# Changes to a minibinder for a polymerase nucleotidyl transferase domain-containing protein

The target is a polymerase nucleotidyl transferase domain-containing protein.

Target sequence: MTIMATFVEEREAHREARREKLSIALEEIIELLKGMGALRVVVFGSFVAGRLRRWSDLDILAVMPPSRSGGEWFRLVNDAVDTDVPADILTFTPEELESARERSSFVRHALRTGRVVHG

Starting binder sequence: GLKYHVNLAIALARRFSVDGDSLLEKGEEAREKGERVARLFTREQDREAEEIFAGARNDPDIARRAIVAFVEILSELEARLDQ

Folding the sequences together gives this model.
Amino acid sequence: MTIMATFVEEREAHREARREKLSIALEEIIELLKGMGALRVVVFGSFVAGRLRRWSDLDILAVMPPSRSGGEWFRLVNDAVDTDVPADILTFTPEELESARERSSFVRHALRTGRVVHG
Amino acid sequence: GLKYHVNLAIALARRFSVDGDSLLEKGEEAREKGERVARLFTREQDREAEEIFAGARNDPDIARRAIVAFVEILSELEARLDQ
Repeated sequence: MTIMATFVEEREAHREARREKLSIALEEIIELLKGMGALRVVVFGSFVAGRLRRWSDLDILAVMPPSRSGGEWFRLVNDAVDTDVPADILTFTPEELESARERSSFVRHALRTGRVVHG
Repeated sequence: GLKYHVNLAIALARRFSVDGDSLLEKGEEAREKGERVARLFTREQDREAEEIFAGARNDPDIARRAIVAFVEILSELEARLDQ
């Protein structure tokens, strides 16, 4: 085993550990959002693209029931999430999502490239 | 608290960004500065942030000004780290 091969093995182990940690956190967040009545959950960003680094975060878009505004859902979800990894969770009602799709290039890209994991 | 308002700044930036603006970069600036100044962020700044972000969720012009103002609060705290 060469010194270069040992470095490659160590870097691969760190990437796999990060992916596992993010996957566990993602499953917890999905279950939380489902329990709150989420209509759809989309994961996007580096986790979906497969370019994980040790500082990579989870990027999530949740469509929530219109019983509350997306802003009210944002505070509730932000208060409820308790994971080891940073997660950026956007919350929209269906009407708010349609408006955001029309106005935000970021939201359009997230929906285009994201993976639906619930709903 | 500080974490909530940083997350809010990022979410509003993502909700209202358009091609060619710097809003996403401003949101990330809030995250970076927030991490550095967390020990200095008190109830006073928290009350100020709540006022700044009032109405921002439904108005892109308010959201843009709120994100900028929030970054300014964090920048003032960041300047104190050199004292």

All structures and outcomes here are computed rather than measured, and real binding may differ.

## Leu8Ile

Following Leu8Ile, the binder is predicted to hold the target far less tightly, so the starting design remains the baseline. Leu8, in the binder's first helix, rests against target Phe74, whereas isoleucine only grazes that ring. Nearby, binder Tyr4 loses target Phe74 and Arg75, and binder Asn7 loses its hydrogen bond to target Asn78. New contacts from binder Arg15 and Val18 do not compensate. Isoleucine branches closer to the backbone than leucine, which probably spoils the fit.

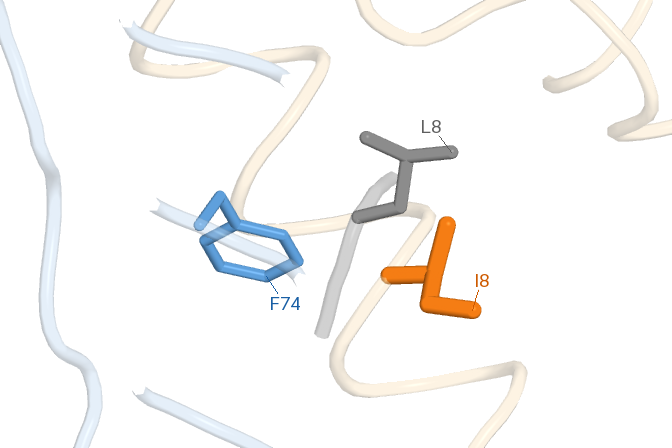
Leu8Ile beside target Phe74, with the old side chain in gray, the new one in orange and the target in blue. Here and below, any dashes link polar atoms that lie close in one sampled model; the text counts only contacts that most of the models share.

## Phe16His

Phe16His pushes predicted binding upward and joins the baseline. In the binder's first helix, Phe16 just brushes target Arg103, and the smaller, more polar histidine just brushes target Ser104. Such marginal contacts do not explain the gain.

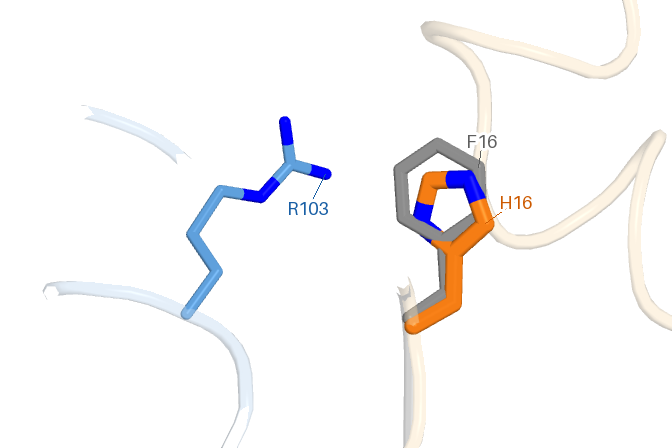
Phe16His with target Arg103.

## Arg57Ser

Adding Arg57Ser should make binding much weaker, and the baseline stands. From a binder loop, Arg57 lies over target Gly70 and Gly71, hydrogen-bonds to the backbone of target Thr91 and forms a salt bridge with target Glu96. Serine keeps only Gly71, apparently too short to span the site. Elsewhere, binder Ser17 and Asp19 rearrange their contacts around target residues 103 to 105, and binder Tyr4 leaves target Arg75.

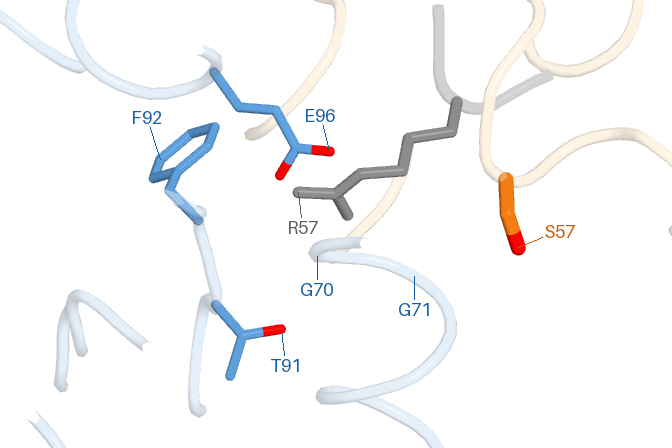
Arg57Ser with target Gly70, Gly71, Thr91, Phe92 and Glu96.

## Ser17Phe

With Ser17Phe, the binder is expected to bind far less tightly, and the change is dropped. Ser17, in the loop after the binder's first helix, hydrogen-bonds to target Ser104 and pairs backbone to backbone with target Ser105. Phenylalanine merely leans on Ser104. The pose shifts, and although binder Arg15 finds new partners, binder Tyr4 loses target Phe74, Arg75 and Asn78. The bulky ring probably prevents the close approach that backbone pairing requires.

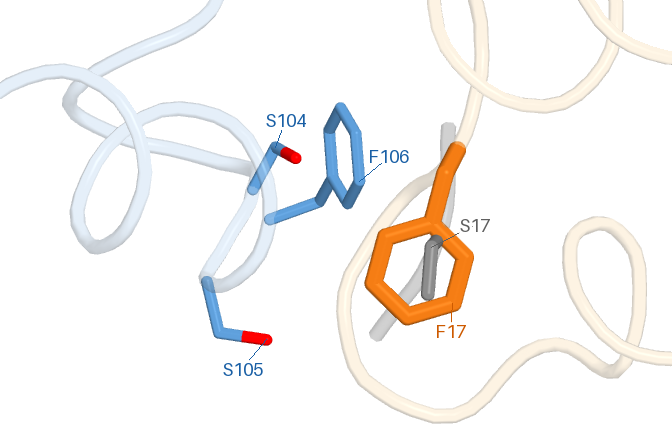
Ser17Phe with target Ser104, Ser105 and Phe106.

## Tyr4Thr

Tyr4Thr sends predicted binding sharply downward and is set aside. Near the start of the binder's first helix, Tyr4 nestles against Phe74, Arg75 and Asn78 on a target helix. Threonine makes no lasting contact. The pose moves, and the hydrogen bonds from binder Asn7 to target Asn78 and from binder Arg14 to target Ser104 disappear. The broad ring appears to anchor this end of the helix.

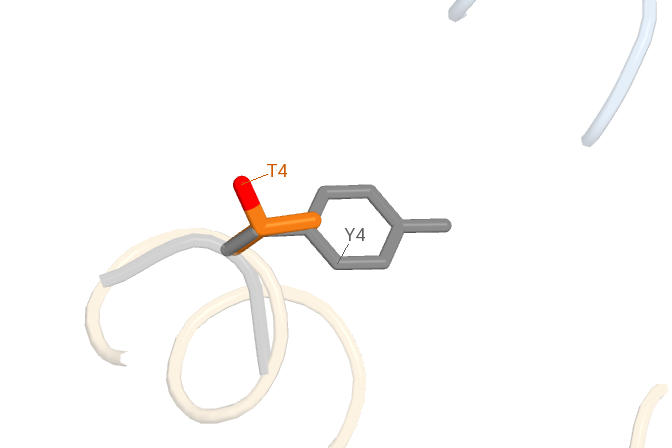
Tyr4Thr, with the old binder laid onto the new pose and no target residue near enough to draw.

## Leu8Val

Introducing Leu8Val should weaken binding greatly, so the baseline keeps leucine. Like isoleucine, valine scarcely reaches target Phe74, though here the other contacts hold. Both replacements are hydrophobic and branch at the first side-chain carbon, suggesting that leucine's reach and shape matter more than greasiness alone.

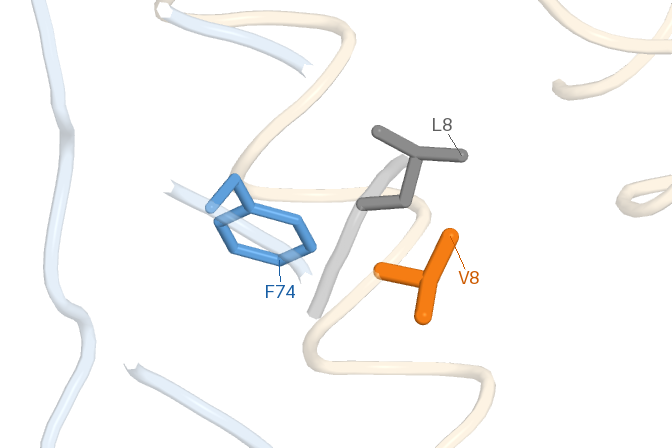
Leu8Val beside target Phe74.

## Asn58Asp

After Asn58Asp, the candidate is predicted to bind about as tightly as the baseline, which stays in place. Asn58, in a binder loop, has no stable contact with the target. Aspartate brings a negative charge near target Glu96, but any repulsion seems mild, perhaps because water screens it.

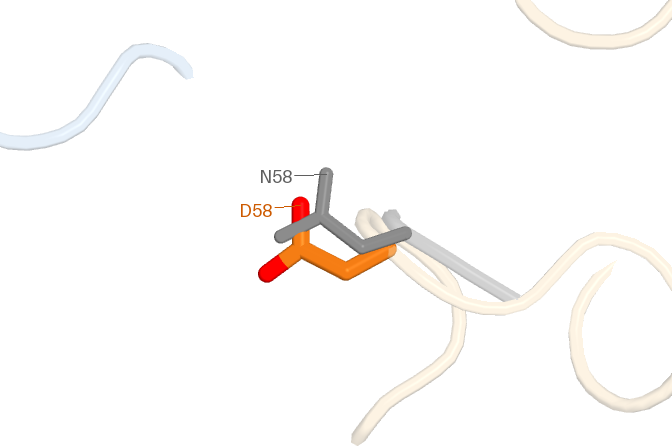
Asn58Asp, with no target residue near enough to draw.

## Arg14Ile

Arg14Ile drives predicted binding far downward and is not kept. From the binder's first helix, Arg14 forms salt bridges with Asp59 and Asp88 on the target's strands, lies against target Leu90 and Phe106, and makes a backbone hydrogen bond with target Ser104. Arginine suits this mixed site, offering a hydrocarbon stem to the nonpolar residues and a charged tip to the acids. The isoleucine candidate has no reliable pose, so its own contacts are uncertain.

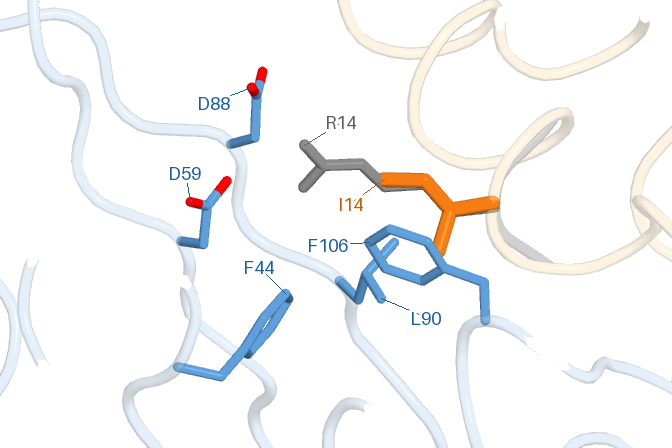
Arg14Ile laid onto the earlier pose, with target Phe44, Asp59, Asp88, Leu90 and Phe106.

## Arg57Trp

Adding Arg57Trp should make binding tighter, and this candidate becomes the baseline, carrying His16 with it. Tryptophan gives up arginine's hydrogen bond to target Thr91, but still covers target Gly70 and Gly71 and now meets target Phe74. It hydrogen-bonds to target Glu96, while binder Arg15 takes over the salt bridge to that residue. Glycines leave a helix surface open, and the flat indole probably fills that space well while still offering a hydrogen-bond donor.

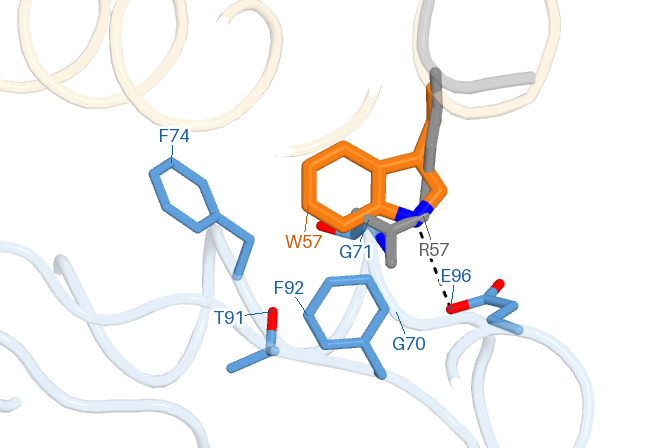
Arg57Trp with target Gly70, Gly71, Phe74, Thr91, Phe92 and Glu96.

## Asn7Tyr

Following Asn7Tyr, predicted binding is about as tight as before, and the baseline retains asparagine. Asn7, in the binder's first helix, hydrogen-bonds to target Asn78. Tyrosine instead skims target Phe74, Asn78, Pro86, Ala87 and Asp88. These glancing contacts may offset the lost bond, or the bond may contribute little.

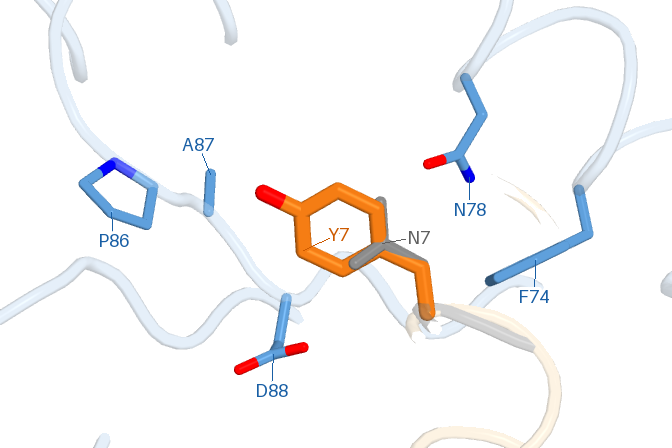
Asn7Tyr with target Phe74, Asn78, Pro86, Ala87 and Asp88.

## Tyr4Asp

Tyr4Asp pushes expected binding steeply downward and is discarded. Aspartate gives up the ring's contacts with target Phe74, Arg75 and Asn78 and places a negative charge near target Asp79. The salt bridge from Glu50, in the binder's third helix, to target Arg75 also breaks. Since neutral threonine fares badly too, the missing ring is the likely main cause, with repulsion possibly adding to it.

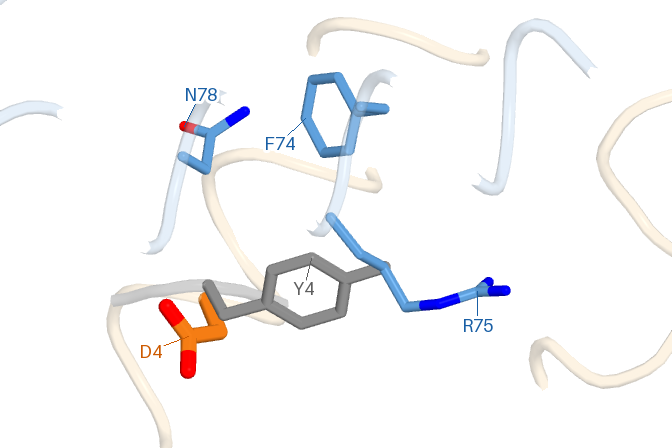
Tyr4Asp with target Phe74, Arg75 and Asn78.

## Asp19Lys

Introducing Asp19Lys should leave binding much the same, so the baseline is unchanged. Asp19, in the loop after the binder's first helix, hydrogen-bonds to target Ser105, which lysine only brushes. Tolerance of both a lost bond and a reversed charge suggests that this contact is peripheral.

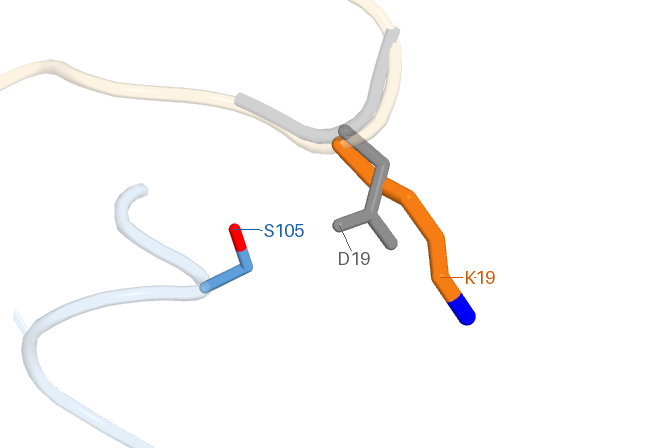
Asp19Lys beside target Ser105.

## Tyr4Val

With Tyr4Val, the binder is predicted to grip the target far less tightly, and tyrosine stays. Valine makes only faint contact with target Phe74 and Asp79, where tyrosine spreads across Phe74, Arg75 and Asn78. A small hydrophobic side chain thus appears no substitute for the ring, just as the small polar ones are not.

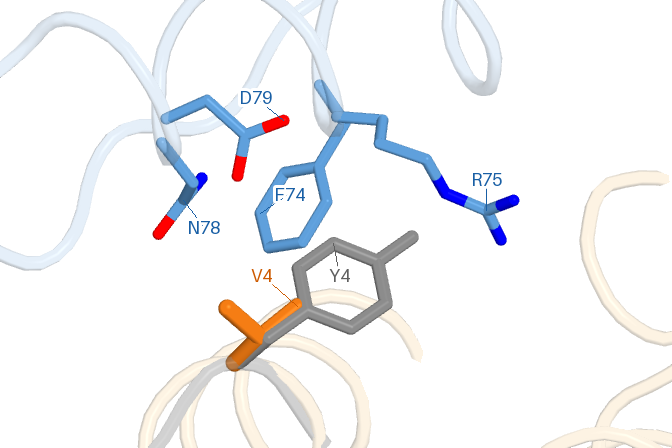
Tyr4Val with target Phe74, Arg75, Asn78 and Asp79.

## Asn58Asp beside Trp57

On the baseline containing Trp57, Asn58Asp leaves predicted binding roughly where it is and is not carried forward. Binder Asn58 now lightly touches target Glu96, and aspartate again sets a like charge near it. With either arginine or tryptophan next door, this position seems to matter little.

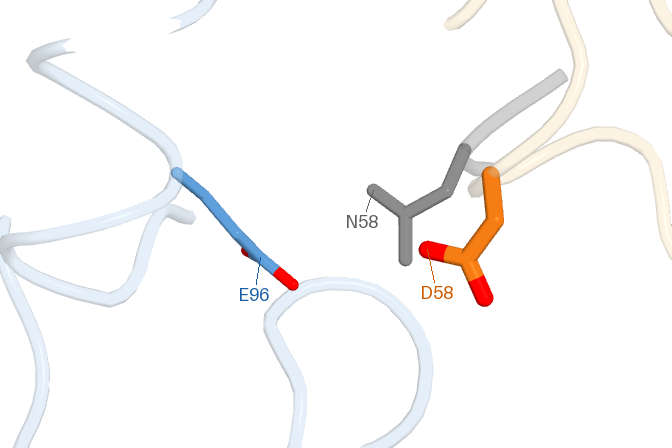
Asn58Asp beside target Glu96.

## Tyr4Phe

Making the change Tyr4Phe should have little effect on binding, and the baseline keeps tyrosine. Phenylalanine sits against the same target residues: Phe74, Arg75 and Asn78. Because it lacks only the hydroxyl, this candidate points to the aromatic ring as the useful part of the side chain, consistent with the results for threonine, aspartate and valine.

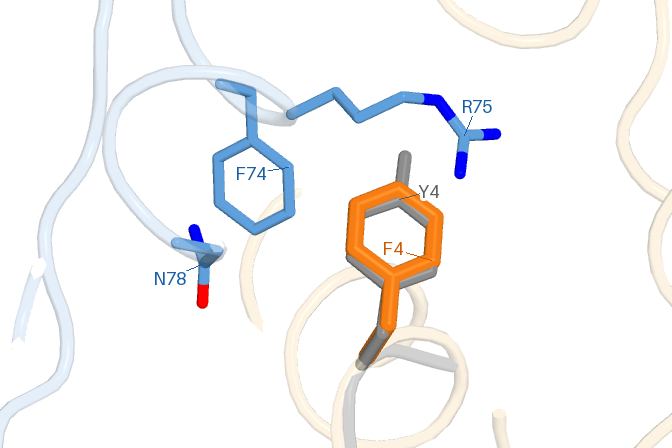
Tyr4Phe with target Phe74, Arg75 and Asn78.

## Ala11Trp

After Ala11Trp, the binder is expected to bind much less tightly, so alanine remains. Ala11, in the binder's first helix, sits against target Phe74. Tryptophan keeps that contact and adds target Leu90, while binder Tyr4 gains a hydrogen bond to target Arg75. However, binder Arg15 loses target Glu96, and binder Ser17 loses its hydrogen bond to target Ser104. The large ring probably acts as a wedge, disturbing contacts farther along the chain.

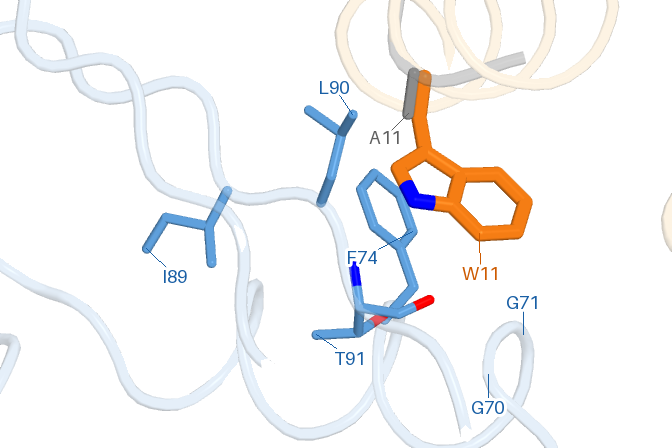
Ala11Trp with target Gly70, Gly71, Phe74, Ile89, Leu90 and Thr91.

## Arg14Ile with Trp57 in place

On the present baseline, Arg14Ile pushes predicted binding far downward and is rejected. This time a pose emerges: isoleucine stays against target Leu90 and Phe106 but cannot form arginine's salt bridges with target Asp59 and Asp88. Binder Ser17 loses its hydrogen bonds to target Ser104 and Ser105, and binder Arg15 leaves target Phe92, gaining a backbone hydrogen bond with target Arg103. Nonpolar contact alone appears insufficient at this acidic site.

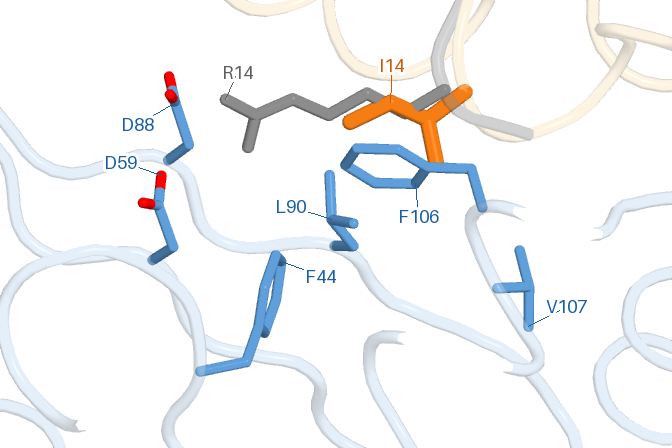
Arg14Ile with target Phe44, Asp59, Asp88, Leu90, Phe106 and Val107.

## Trp57Lys

Adding Trp57Lys should make binding much weaker, and the baseline keeps tryptophan. Lysine holds none of the indole's contacts with target Gly70, Gly71, Phe74 and Glu96, and binder Arg15 no longer rests against Glu96. Positive charge alone is evidently not enough. Tryptophan and arginine both end in flat groups that donate hydrogen bonds, which may be why they engage this surface better than lysine or serine.

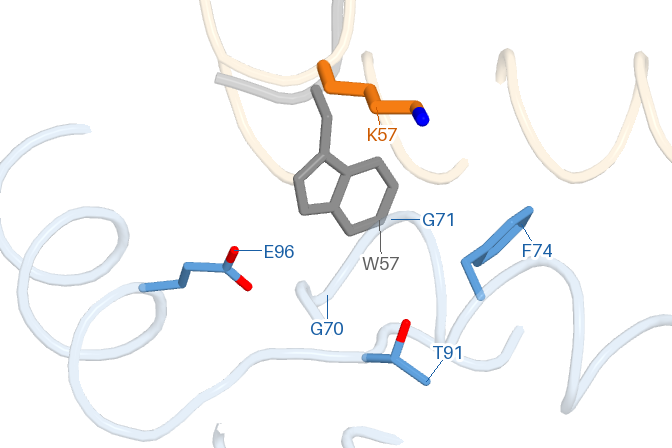
Trp57Lys with target Gly70, Gly71, Phe74, Thr91 and Glu96.

## The resulting design

The best design carries Phe16His and Arg57Trp. It is predicted to bind far better than the starting binder, with a confidently modelled interface.

Final binder sequence: GLKYHVNLAIALARRHSVDGDSLLEKGEEAREKGERVARLFTREQDREAEEIFAGAWNDPDIARRAIVAFVEILSELEARLDQ

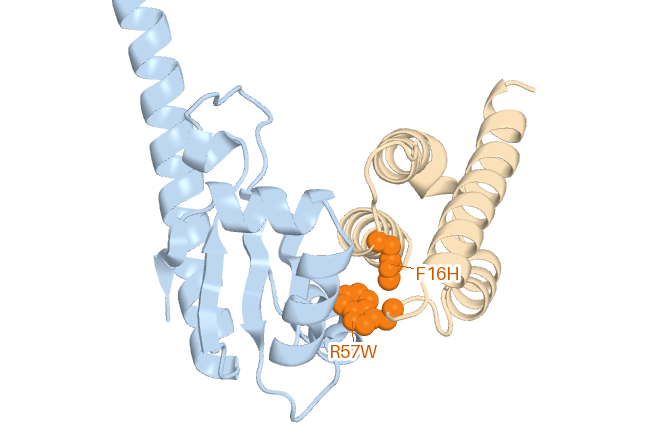
The final complex, with the target in pale blue, the binder in pale orange and the changed side chains, His16 and Trp57, as orange spheres.

## What this target wants from a binder

The predictions favor close, well-shaped packing around target Phe74. On the binder, that means an aromatic ring at position 4, either tyrosine or phenylalanine, leucine at 8 and a small residue such as alanine at 11. At 57 they favor tryptophan, which covers target Gly70 and Gly71, reaches Phe74 and hydrogen-bonds to Glu96.

They also favor arginine at binder position 14, pairing with target Asp59 and Asp88, and serine at 17, where the backbone meets target Ser105. Histidine is preferred to phenylalanine at 16, for reasons the contacts leave open. Binder positions 7, 19 and 58 tolerate the replacements tried. Further modelled contacts, untested by direct changes, link binder Arg15 to target Phe92 and Glu96, binder Leu24 to target Phe106, binder Arg31 to target Asp88, and binder Glu50 to target Arg75.

The predictions argue against small side chains at binder position 4, isoleucine or valine at 8, bulky rings at 11 or 17, a purely hydrophobic residue at 14, and serine or lysine at 57.